# Shaping a nanobody against ComEA

The surface at issue was a patch of the competence protein ComEA, from unclassified Gammaproteobacteria, where helices rich in charged side chains lay beside stretches of loop. The binder was a nanobody of 121 residues.

Target sequence: MQVADNSMSGSDQTAMESAKVNVNKATVKELMKVKGMSAAKARAMVAYRKKHGDFKSLDDMKNVKGFKKMTDEQMKEMQDQLTVE

Starting nanobody: QVQLVESGGGLVQAGGSLRLSCAASGFTGPVWRMEWYRQAPGKEREGVALITRLGHGTRYADSVKGRFTISRDNAKNTVYLQMNSLKPEDTAVYYCNVVVDISRNGRENYWGQGTQVTVSA

Computed backbone of the complex, before any changes:
């Protein structure tokens, strides 16, 4: 019998990482594959991380130029496709 | 009381198809993201597919792209995984996961019981 991984929070890092786009490593082109991510927003994401360092959480996206006009629903829809690591 | 009920697993020959369902009930808040995971014997659980809160975005693990399709019916709070062109390496227990964002940086994950998928050569 194989022991199932019961670590709730600890297993999140291995869960869906291969399916999500990493905001700290992705190119503009890769970010643009995310539904809702325009070229302008993708460039702003990359510019932000170059200026301020890696995103520590997806909440940091609120500080990126062009993202303040998004509704919470639009932001969550986009963030569902992303990861910071 | 939150419940996730998975169905649709079974035994199928390679090249065949299965459709998994996960019906969610008992949530009092918005259901944000729904995901499918799988765990094969002796391996760590891996993510298979996700669908965004409104269903506008989908993402897939590379190993299943082009063969699996995730969808959701928000009126029924049900997520589906259509699995085509199945291979023996797809054999695993498949779990649905519902992710609910709560207050600042808080997150709750709810898991189904798992449904066995076995693909024979």
């Amino acid at each position: 019998m194989q022991v199932a991984d019961n670590s709730m929070s600890g297993s999140d890092q291995t869960a869906m990482e291969s399916a999500k786009v990493n905001v700290n490593k992705a190119t503009v082109k890769e970010l643009m594959k995310v539904k809702g991510m325009s070229a302008a927003k993708a460039r702003a994401m990359v510019a932000y991380r170059k200026k301020h360092g890696d995103f520590k959480s997806l909440d940091d996206m609120k500080n990126v130029k062009g993202f303040k006009k998004m509704t919470d629903e639009q932001m969550k829809e986009m963030q569902d496709q992303l990861t910071v690591e | 009381q939150v419940q996730l009920v998975e169905s649709g697993g079974g035994l199928v020959q390679a090249g065949g198809s299965l459709r998994l369902s996960c019906a969610a009930s008992g949530f009092t808040g918005p259901v944000w993201r729904m995901e499918w995971y799988r765990q094969a014997p002796g391996k760590e659980r891996e993510g298979v597919a996700l669908i965004t809160r409104l269903g506008h975005g989908t993402r897939y693990a590379d190993s299943v792209k082009g063969r699996f399709t995730i969808s959701r019916d928000n009126a029924k709070n049900t997520v589906y995984l259509q699995m085509n062109s199945l291979k023996p390496e797809d054999t695993a227990v498949y779990y649905c996961n519902v992710v609910v964002d709560i207050s600042r940086n808080g997150r709750e994950n709810y898991w189904g019981q798992g449904t066995q998928v076995t693909v024979s050569a």

All structures here were computed, so every effect on binding is a prediction rather than a measurement. Residues are numbered sequentially along each chain, without antibody conventions. Each variant was made from the best nanobody so far, the working design, and compared with it.

## The framework and binding loops

We began with Glu46 to Val in the nanobody's framework, Leu54 to Phe in its CDR2 loop and Glu108 to Val in CDR3. The starting design had no reliable placement on the target, so the old contacts were unknown. Together, these mutations were predicted to tighten binding, and the variant became the working design. Phe54 lay against target Glu73 and Glu77, with a backbone hydrogen bond to the latter. Val46 grazed target Thr14, while Val108 had no lasting partner. The ring may have offered the glutamates' carbon stems a broader surface, though its contribution was not isolated.

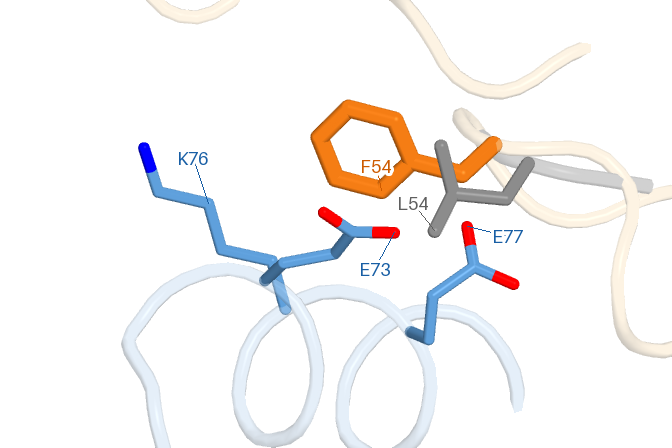
Leu54 to Phe beside target Glu73, Lys76 and Glu77, with the old side chain gray, the new one orange and target residues blue. The close-ups each come from a single predicted structure, whose polar contacts are dashed; the text goes by what most predictions agree on, which may be fewer bonds.

Next came Asp101 to Glu, at a CDR3 residue that brushed target Lys76. Predicted binding held about steady, and the working design kept Asp101. The longer side chain preserved the charge but found no stable contact.

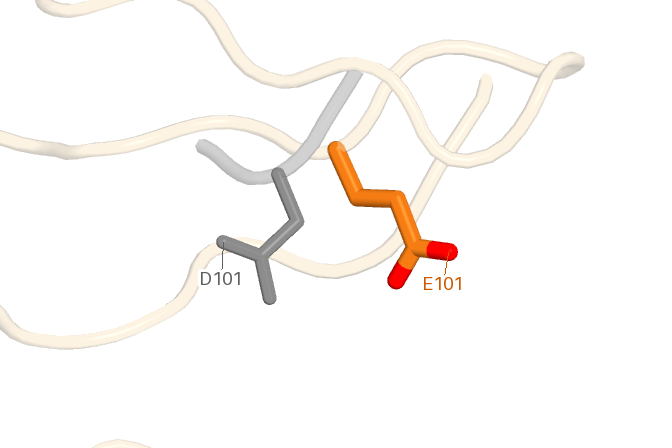
Asp101 to Glu, with the old binder laid onto the new pose and no target residue near enough to draw.

## CDR2 and the helix it faces

We then combined Val46 to Ile, Phe54 to Tyr and Gly55 to Ile. Phe54 had rested on target Glu73 and Glu77, while Val46 and Gly55 had skimmed target Thr14 and Glu77, respectively. In the model, this variant looked like a far worse binder and was dropped. It could no longer be placed reliably. Replacing a flexible glycine with a branched residue may have strained the loop, but either other mutation could have contributed.

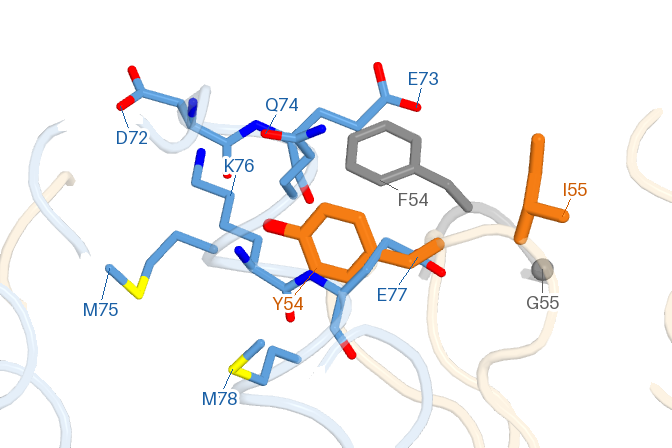
Phe54 to Tyr and Gly55 to Ile, overlaid on the earlier pose beside target Asp72 through Met78.

Thr52 to Asn changed a residue that hydrogen-bonded to target Glu77 and nestled against it, Asp80 and Gln81. The mutation appeared highly detrimental to predicted binding, so Thr52 stayed. No clear binding arrangement remained. Asparagine can also make hydrogen bonds, which suggested that threonine's compact shape and the position of its hydroxyl mattered more than polarity alone.

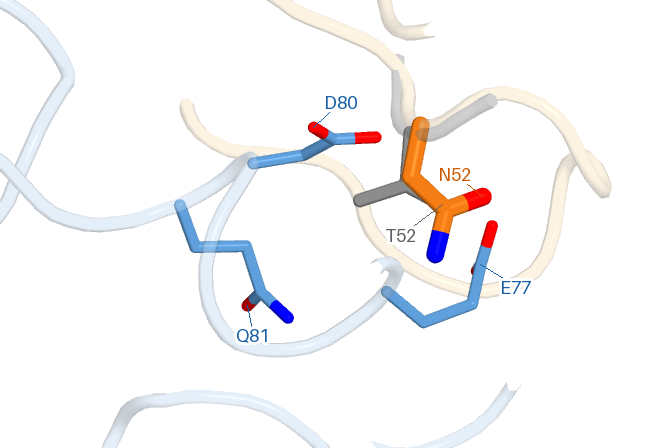
Thr52 to Asn on the earlier pose, with target Glu77, Asp80 and Gln81.

## CDR3 and CDR2

In CDR3 we tried Asn105 to Leu, Val108 to Thr and Asn109 to Tyr. Only Asn105 had made even light contact, with target Asp59. Built into the working design, the mutations were predicted to loosen binding sharply and were discarded. The nanobody's position became uncertain, a loss that such sparse contacts did not explain.

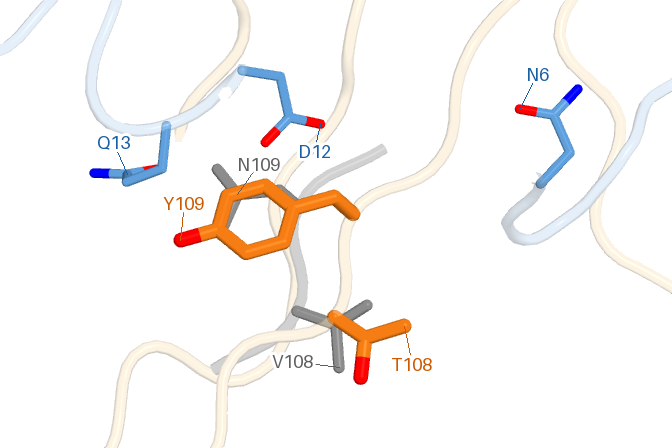
Asn109 to Tyr and Val108 to Thr, with target Asn6, Asp12 and Gln13.

Another variant joined Arg53 to Asp, Phe54 to Asn and Asn109 to Gln. Arg53 had formed a salt bridge with target Asp80, Phe54 had covered target Glu73 and Glu77, and Asn109 had lacked a regular partner. Computed binding deteriorated severely, and the working design stood. No dependable complex emerged. Putting an acid beside an acidic helix and removing the ring were both plausible causes.

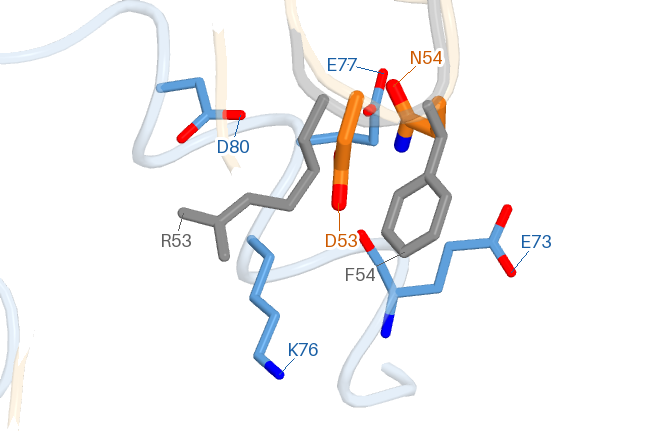
Arg53 to Asp and Phe54 to Asn on the earlier pose, with target Glu73, Lys76, Glu77 and Asp80.

## The framework against the target's loop

Val46 to Thr and Ala49 to Val changed framework residues that grazed target Thr14 and Ala19, respectively. With them came Gly106 to Glu, at a CDR3 position without lasting contact. This variant looked like a better binder in the model and became the working design.

Thr46 now leaned on target Glu17 and hydrogen-bonded to it, while Val49 still only grazed target Ala19 and Glu106 stayed unengaged. Nearby, binder Gly47 gained a backbone-to-backbone hydrogen bond with target Ala19, and binder Val48 settled against target Glu17, although binder Tyr37 lost its hydrogen bond to target Lys20. Threonine keeps valine's shape while offering a hydroxyl to a carboxylate, an appealing explanation that was not tested alone.

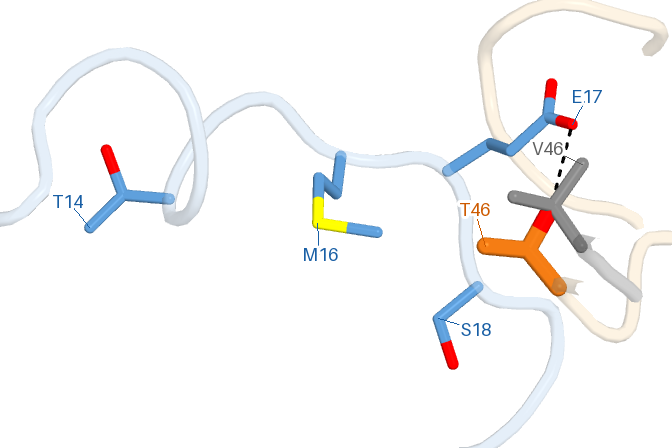
Val46 to Thr, with target Thr14, Met16, Glu17 and Ser18.

## CDR2 and its flanks

We next tried Arg53 to Tyr, Phe54 to Tyr and Gly55 to Ser, in the segment lying along target Glu73, Lys76, Glu77 and Asp80. The combination appeared very harmful to predicted binding and was set aside. Its contacts could not be read reliably, but tyrosine could not have kept the salt bridge to target Asp80, a likely part of the cost.

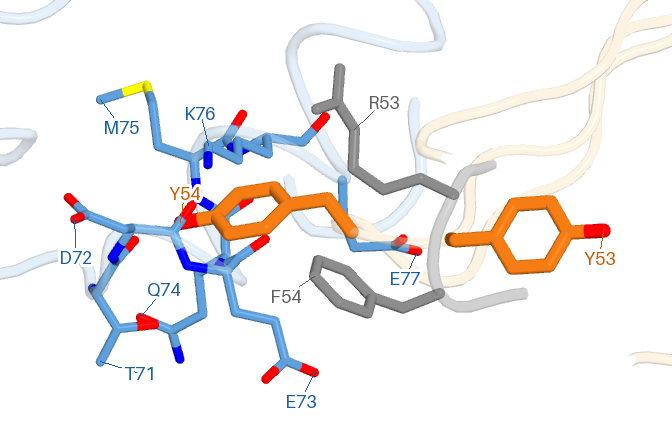
Phe54 to Tyr and Arg53 to Tyr on the earlier pose, beside target Thr71 through Glu77.

Leu50 to Val, Thr52 to Val and Arg104 to His followed. Leu50 had spanned target Ala19, Lys20 and Gln81, Thr52 had bonded to target Glu77, and Arg104 had no persistent partner. Introduced together, these mutations greatly weakened modelled binding and were not kept. The complex became ill defined, perhaps because valine shortened the reach at position 50 and removed the hydroxyl at 52.

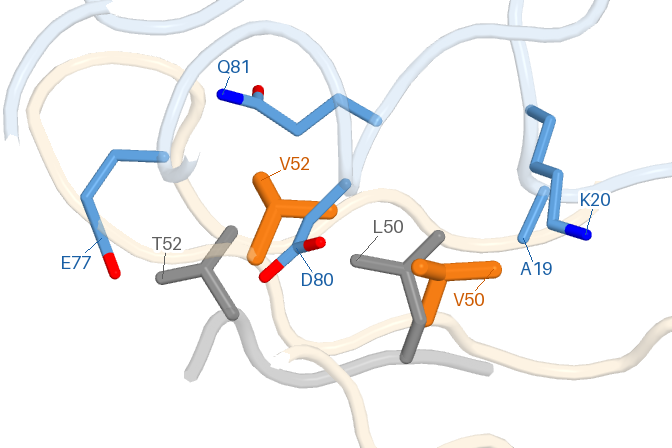
Thr52 to Val and Leu50 to Val on the earlier pose, with target Ala19, Lys20, Glu77, Asp80 and Gln81.

Then came Gly47 to Ser, Gly55 to Leu and Asp101 to Asn. Gly47 had shared its backbone bond with target Ala19, while the others had brushed target Glu77 and Lys76, respectively. Predicted binding fell steeply, leaving the working design unchanged. The model gave no trustworthy placement. Either glycine site might have lacked room for a side chain.

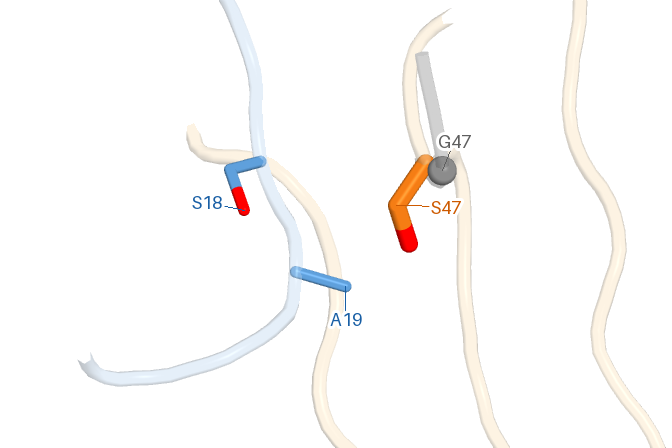
Gly47 to Ser on the earlier pose, with target Ser18 and Ala19.

Thr52 to His, Gly55 to Lys and Arg104 to Lys altered two neighbours of target Glu77 and an unengaged CDR3 residue. The variant looked like a much poorer binder in the prediction and was rejected. It found no settled position. Although lysine might seem to suit an acidic surface, the added bulk at 52 or 55 may have outweighed any attraction.

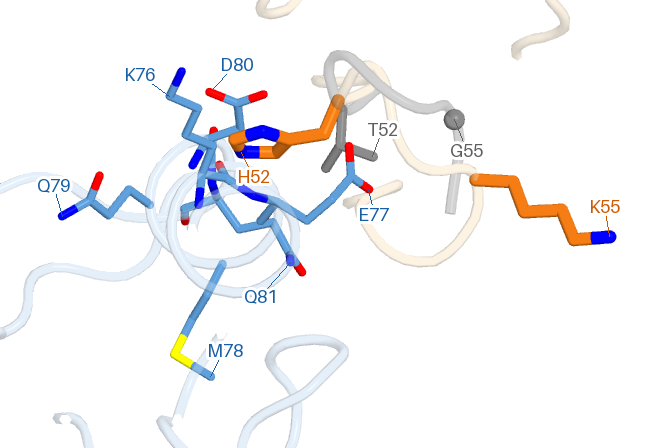
Thr52 to His and Gly55 to Lys on the earlier pose, beside target Lys76 through Gln81.

## CDR1 and CDR3

Gly29 to Asp changed a CDR1 residue with no sustained target contact. It appeared beneficial to predicted binding and was carried forward. Asp29 had no regular partner either, so the contacts did not explain the gain.

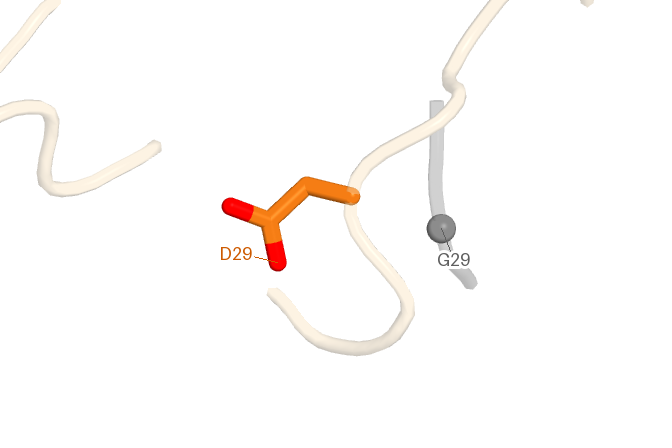
Gly29 to Asp, with no target residue close enough to show.

In CDR3 we combined Asp101 to Glu, Arg104 to Lys and Arg107 to Tyr. Asp101 had skimmed target Lys76, Arg104 by now grazed target Asp59, and Arg107 was unengaged. Engineered into the working design, the mutations were predicted to tighten binding, and all were kept. Glu101 formed a salt bridge with target Lys76, whereas Lys104 and Tyr107 made no lasting contact. Glutamate's extra reach may have helped, but the same mutation alone had earlier been neutral, so any benefit probably depended on the other changes.

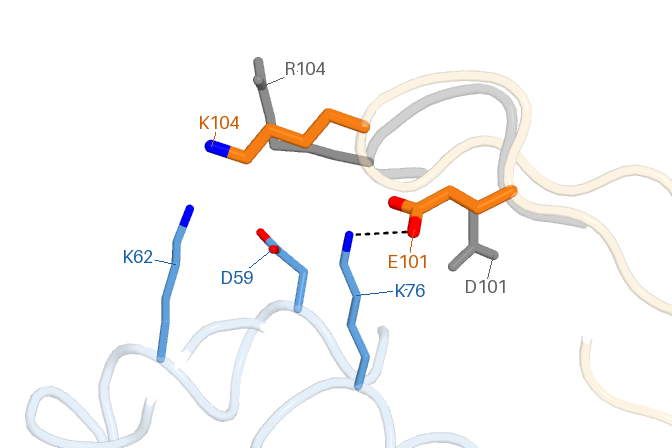
Arg104 to Lys and Asp101 to Glu, with target Asp59, Lys62 and Lys76.

## Across the target's loop and helix

Val49 to Asn, Leu50 to Tyr and Arg53 to Tyr changed residues whose contacts ran from target Ala19 and Lys20 across to Asp80 and Gln81. Computed binding deteriorated sharply, and the variant was dropped. No convincing complex remained. A ring at 50 might have crowded the junction of loop and helix, compounding the loss of arginine's charge.

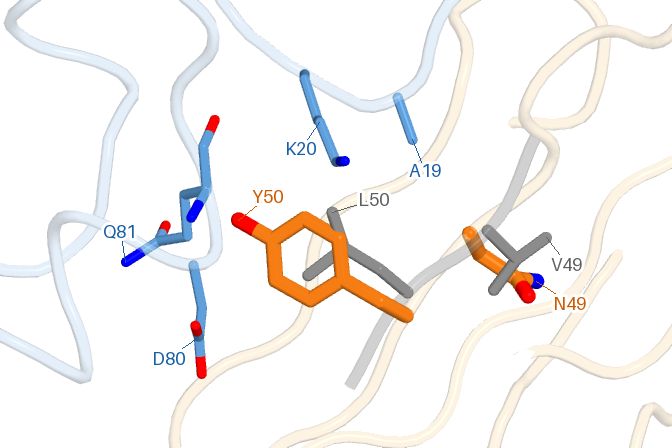
Leu50 to Tyr and Val49 to Asn on the earlier pose, with target Ala19, Lys20, Asp80 and Gln81.

Gly47 to Lys, Thr52 to Asp and Asn105 to Leu replaced residues that hydrogen-bonded, at this stage, to target Ala19, Glu77 and Asp59, respectively. The modelled variant looked like a far weaker binder and was not adopted. Its placement was unresolved. Repulsion between binder Asp52 and the helix's acids was one of several possible causes.

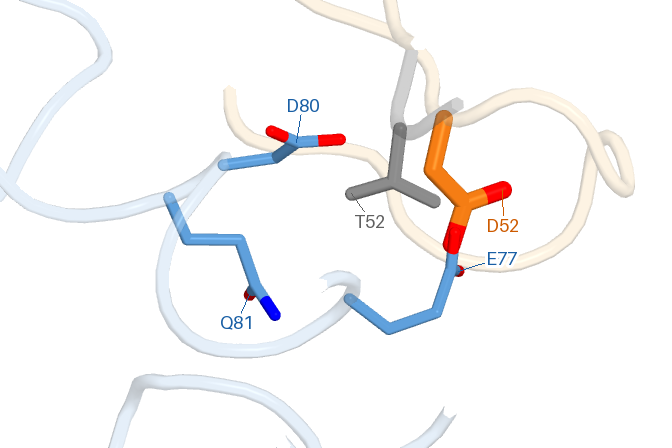
Thr52 to Asp on the earlier pose, with target Glu77, Asp80 and Gln81.

We also tried Gly47 to Ala, Thr52 to Ile and Glu101 to Asp, at the respective partners of target Ala19, Glu77 and Lys76. These appeared strongly detrimental to predicted binding, and the working design stayed. No new contacts could be trusted. Each mutation might have disturbed a polar link, by crowding the backbone, removing a hydroxyl or shortening an acid.

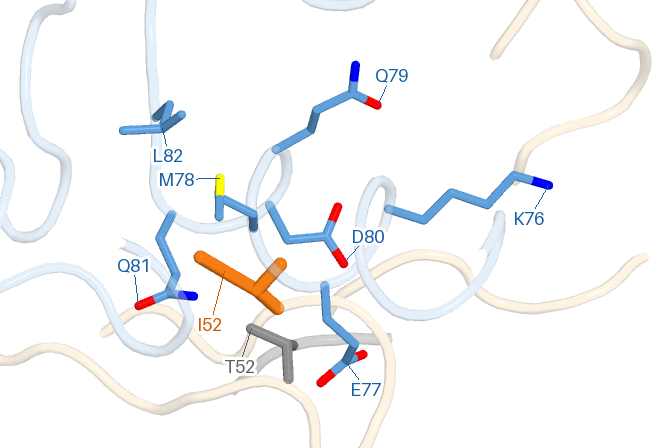
Thr52 to Ile on the earlier pose, beside target Lys76 through Leu82.

Gly47 to Leu, Arg53 to Gln and Phe54 to Tyr involved the backbone link to target Ala19, the salt bridge to target Asp80 and the ring over target Glu73, Lys76 and Glu77. Placed in the working design, they were predicted to loosen binding greatly and were discarded. The nanobody had no well-defined position. Bulk at 47 or lost charge at 53 could have been responsible, and Tyr54 had only been seen alongside other mutations.

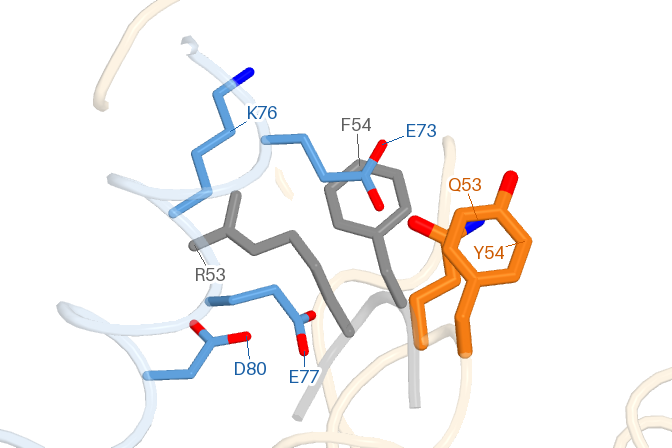
Arg53 to Gln and Phe54 to Tyr on the earlier pose, with target Glu73, Lys76, Glu77 and Asp80.

Arg53 to Tyr was then made alone. The arginine had paired with target Asp80 and made backbone hydrogen bonds to it and Glu77, but also lay against the like-charged target Lys76. Predicted binding dropped far below that of the working design, so Arg53 stayed. The complex lost its clear arrangement, suggesting that arginine's salt bridge and fit were worth more than relief from the neighbouring charge.

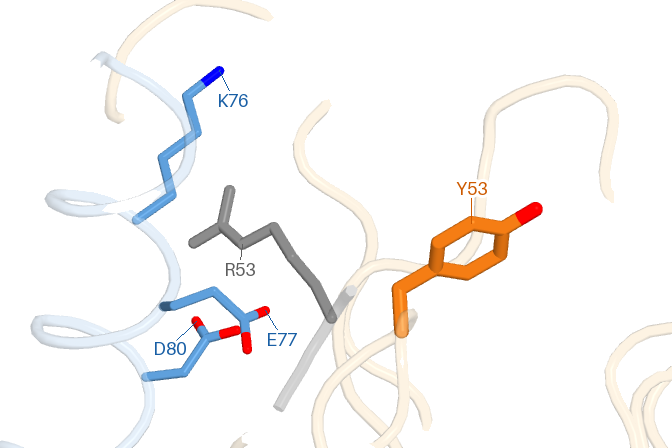
Arg53 to Tyr on the earlier pose, with target Lys76, Glu77 and Asp80.

## The whole interface

The best design was predicted to bind far better than the start and had a well-defined modelled interface. It carried Gly29 to Asp, Glu46 to Thr, Ala49 to Val, Leu54 to Phe, Asp101 to Glu, Arg104 to Lys, Gly106 to Glu, Arg107 to Tyr and Glu108 to Val.

Final nanobody: QVQLVESGGGLVQAGGSLRLSCAASGFTDPVWRMEWYRQAPGKERTGVVLITRFGHGTRYADSVKGRFTISRDNAKNTVYLQMNSLKPEDTAVYYCNVVVEISKNEYVNYWGQGTQVTVSA

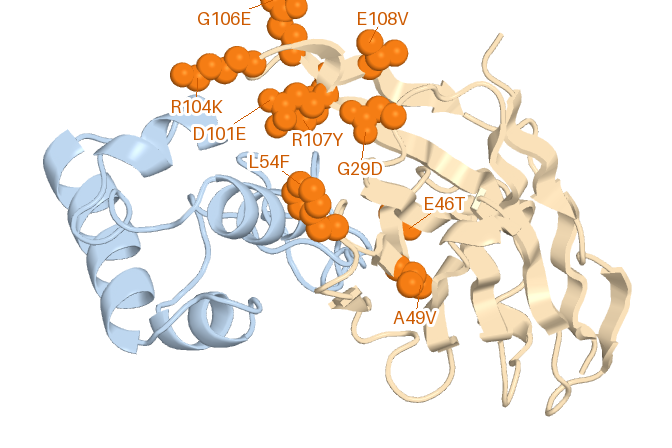
The final complex, with the target pale blue, the binder pale orange and side chains that differ from the start as orange spheres.

Against the target's acidic helix, the predictions favored a CDR2 with a compact hydroxyl at Thr52 and a long positive side chain at Arg53, both supported by single mutations. Combined mutations pointed less directly to an aliphatic Leu50 and an aromatic Phe54. Along the target's loop, they favored Thr46 as a hydrogen-bond donor to target Glu17, and Gly47 for backbone pairing with target Ala19.

Complementary charges surrounded this core: binder Arg33, Glu35, Arg38 and Glu101 met target Asp80, Lys20, Glu17 and Lys76, respectively. The predictions argued against replacing binder Thr52 or Arg53 and, more tentatively, against adding side chains at Gly47 or Gly55. They also favored checking even lightly engaged loop positions, since changes there moved computed binding in both directions.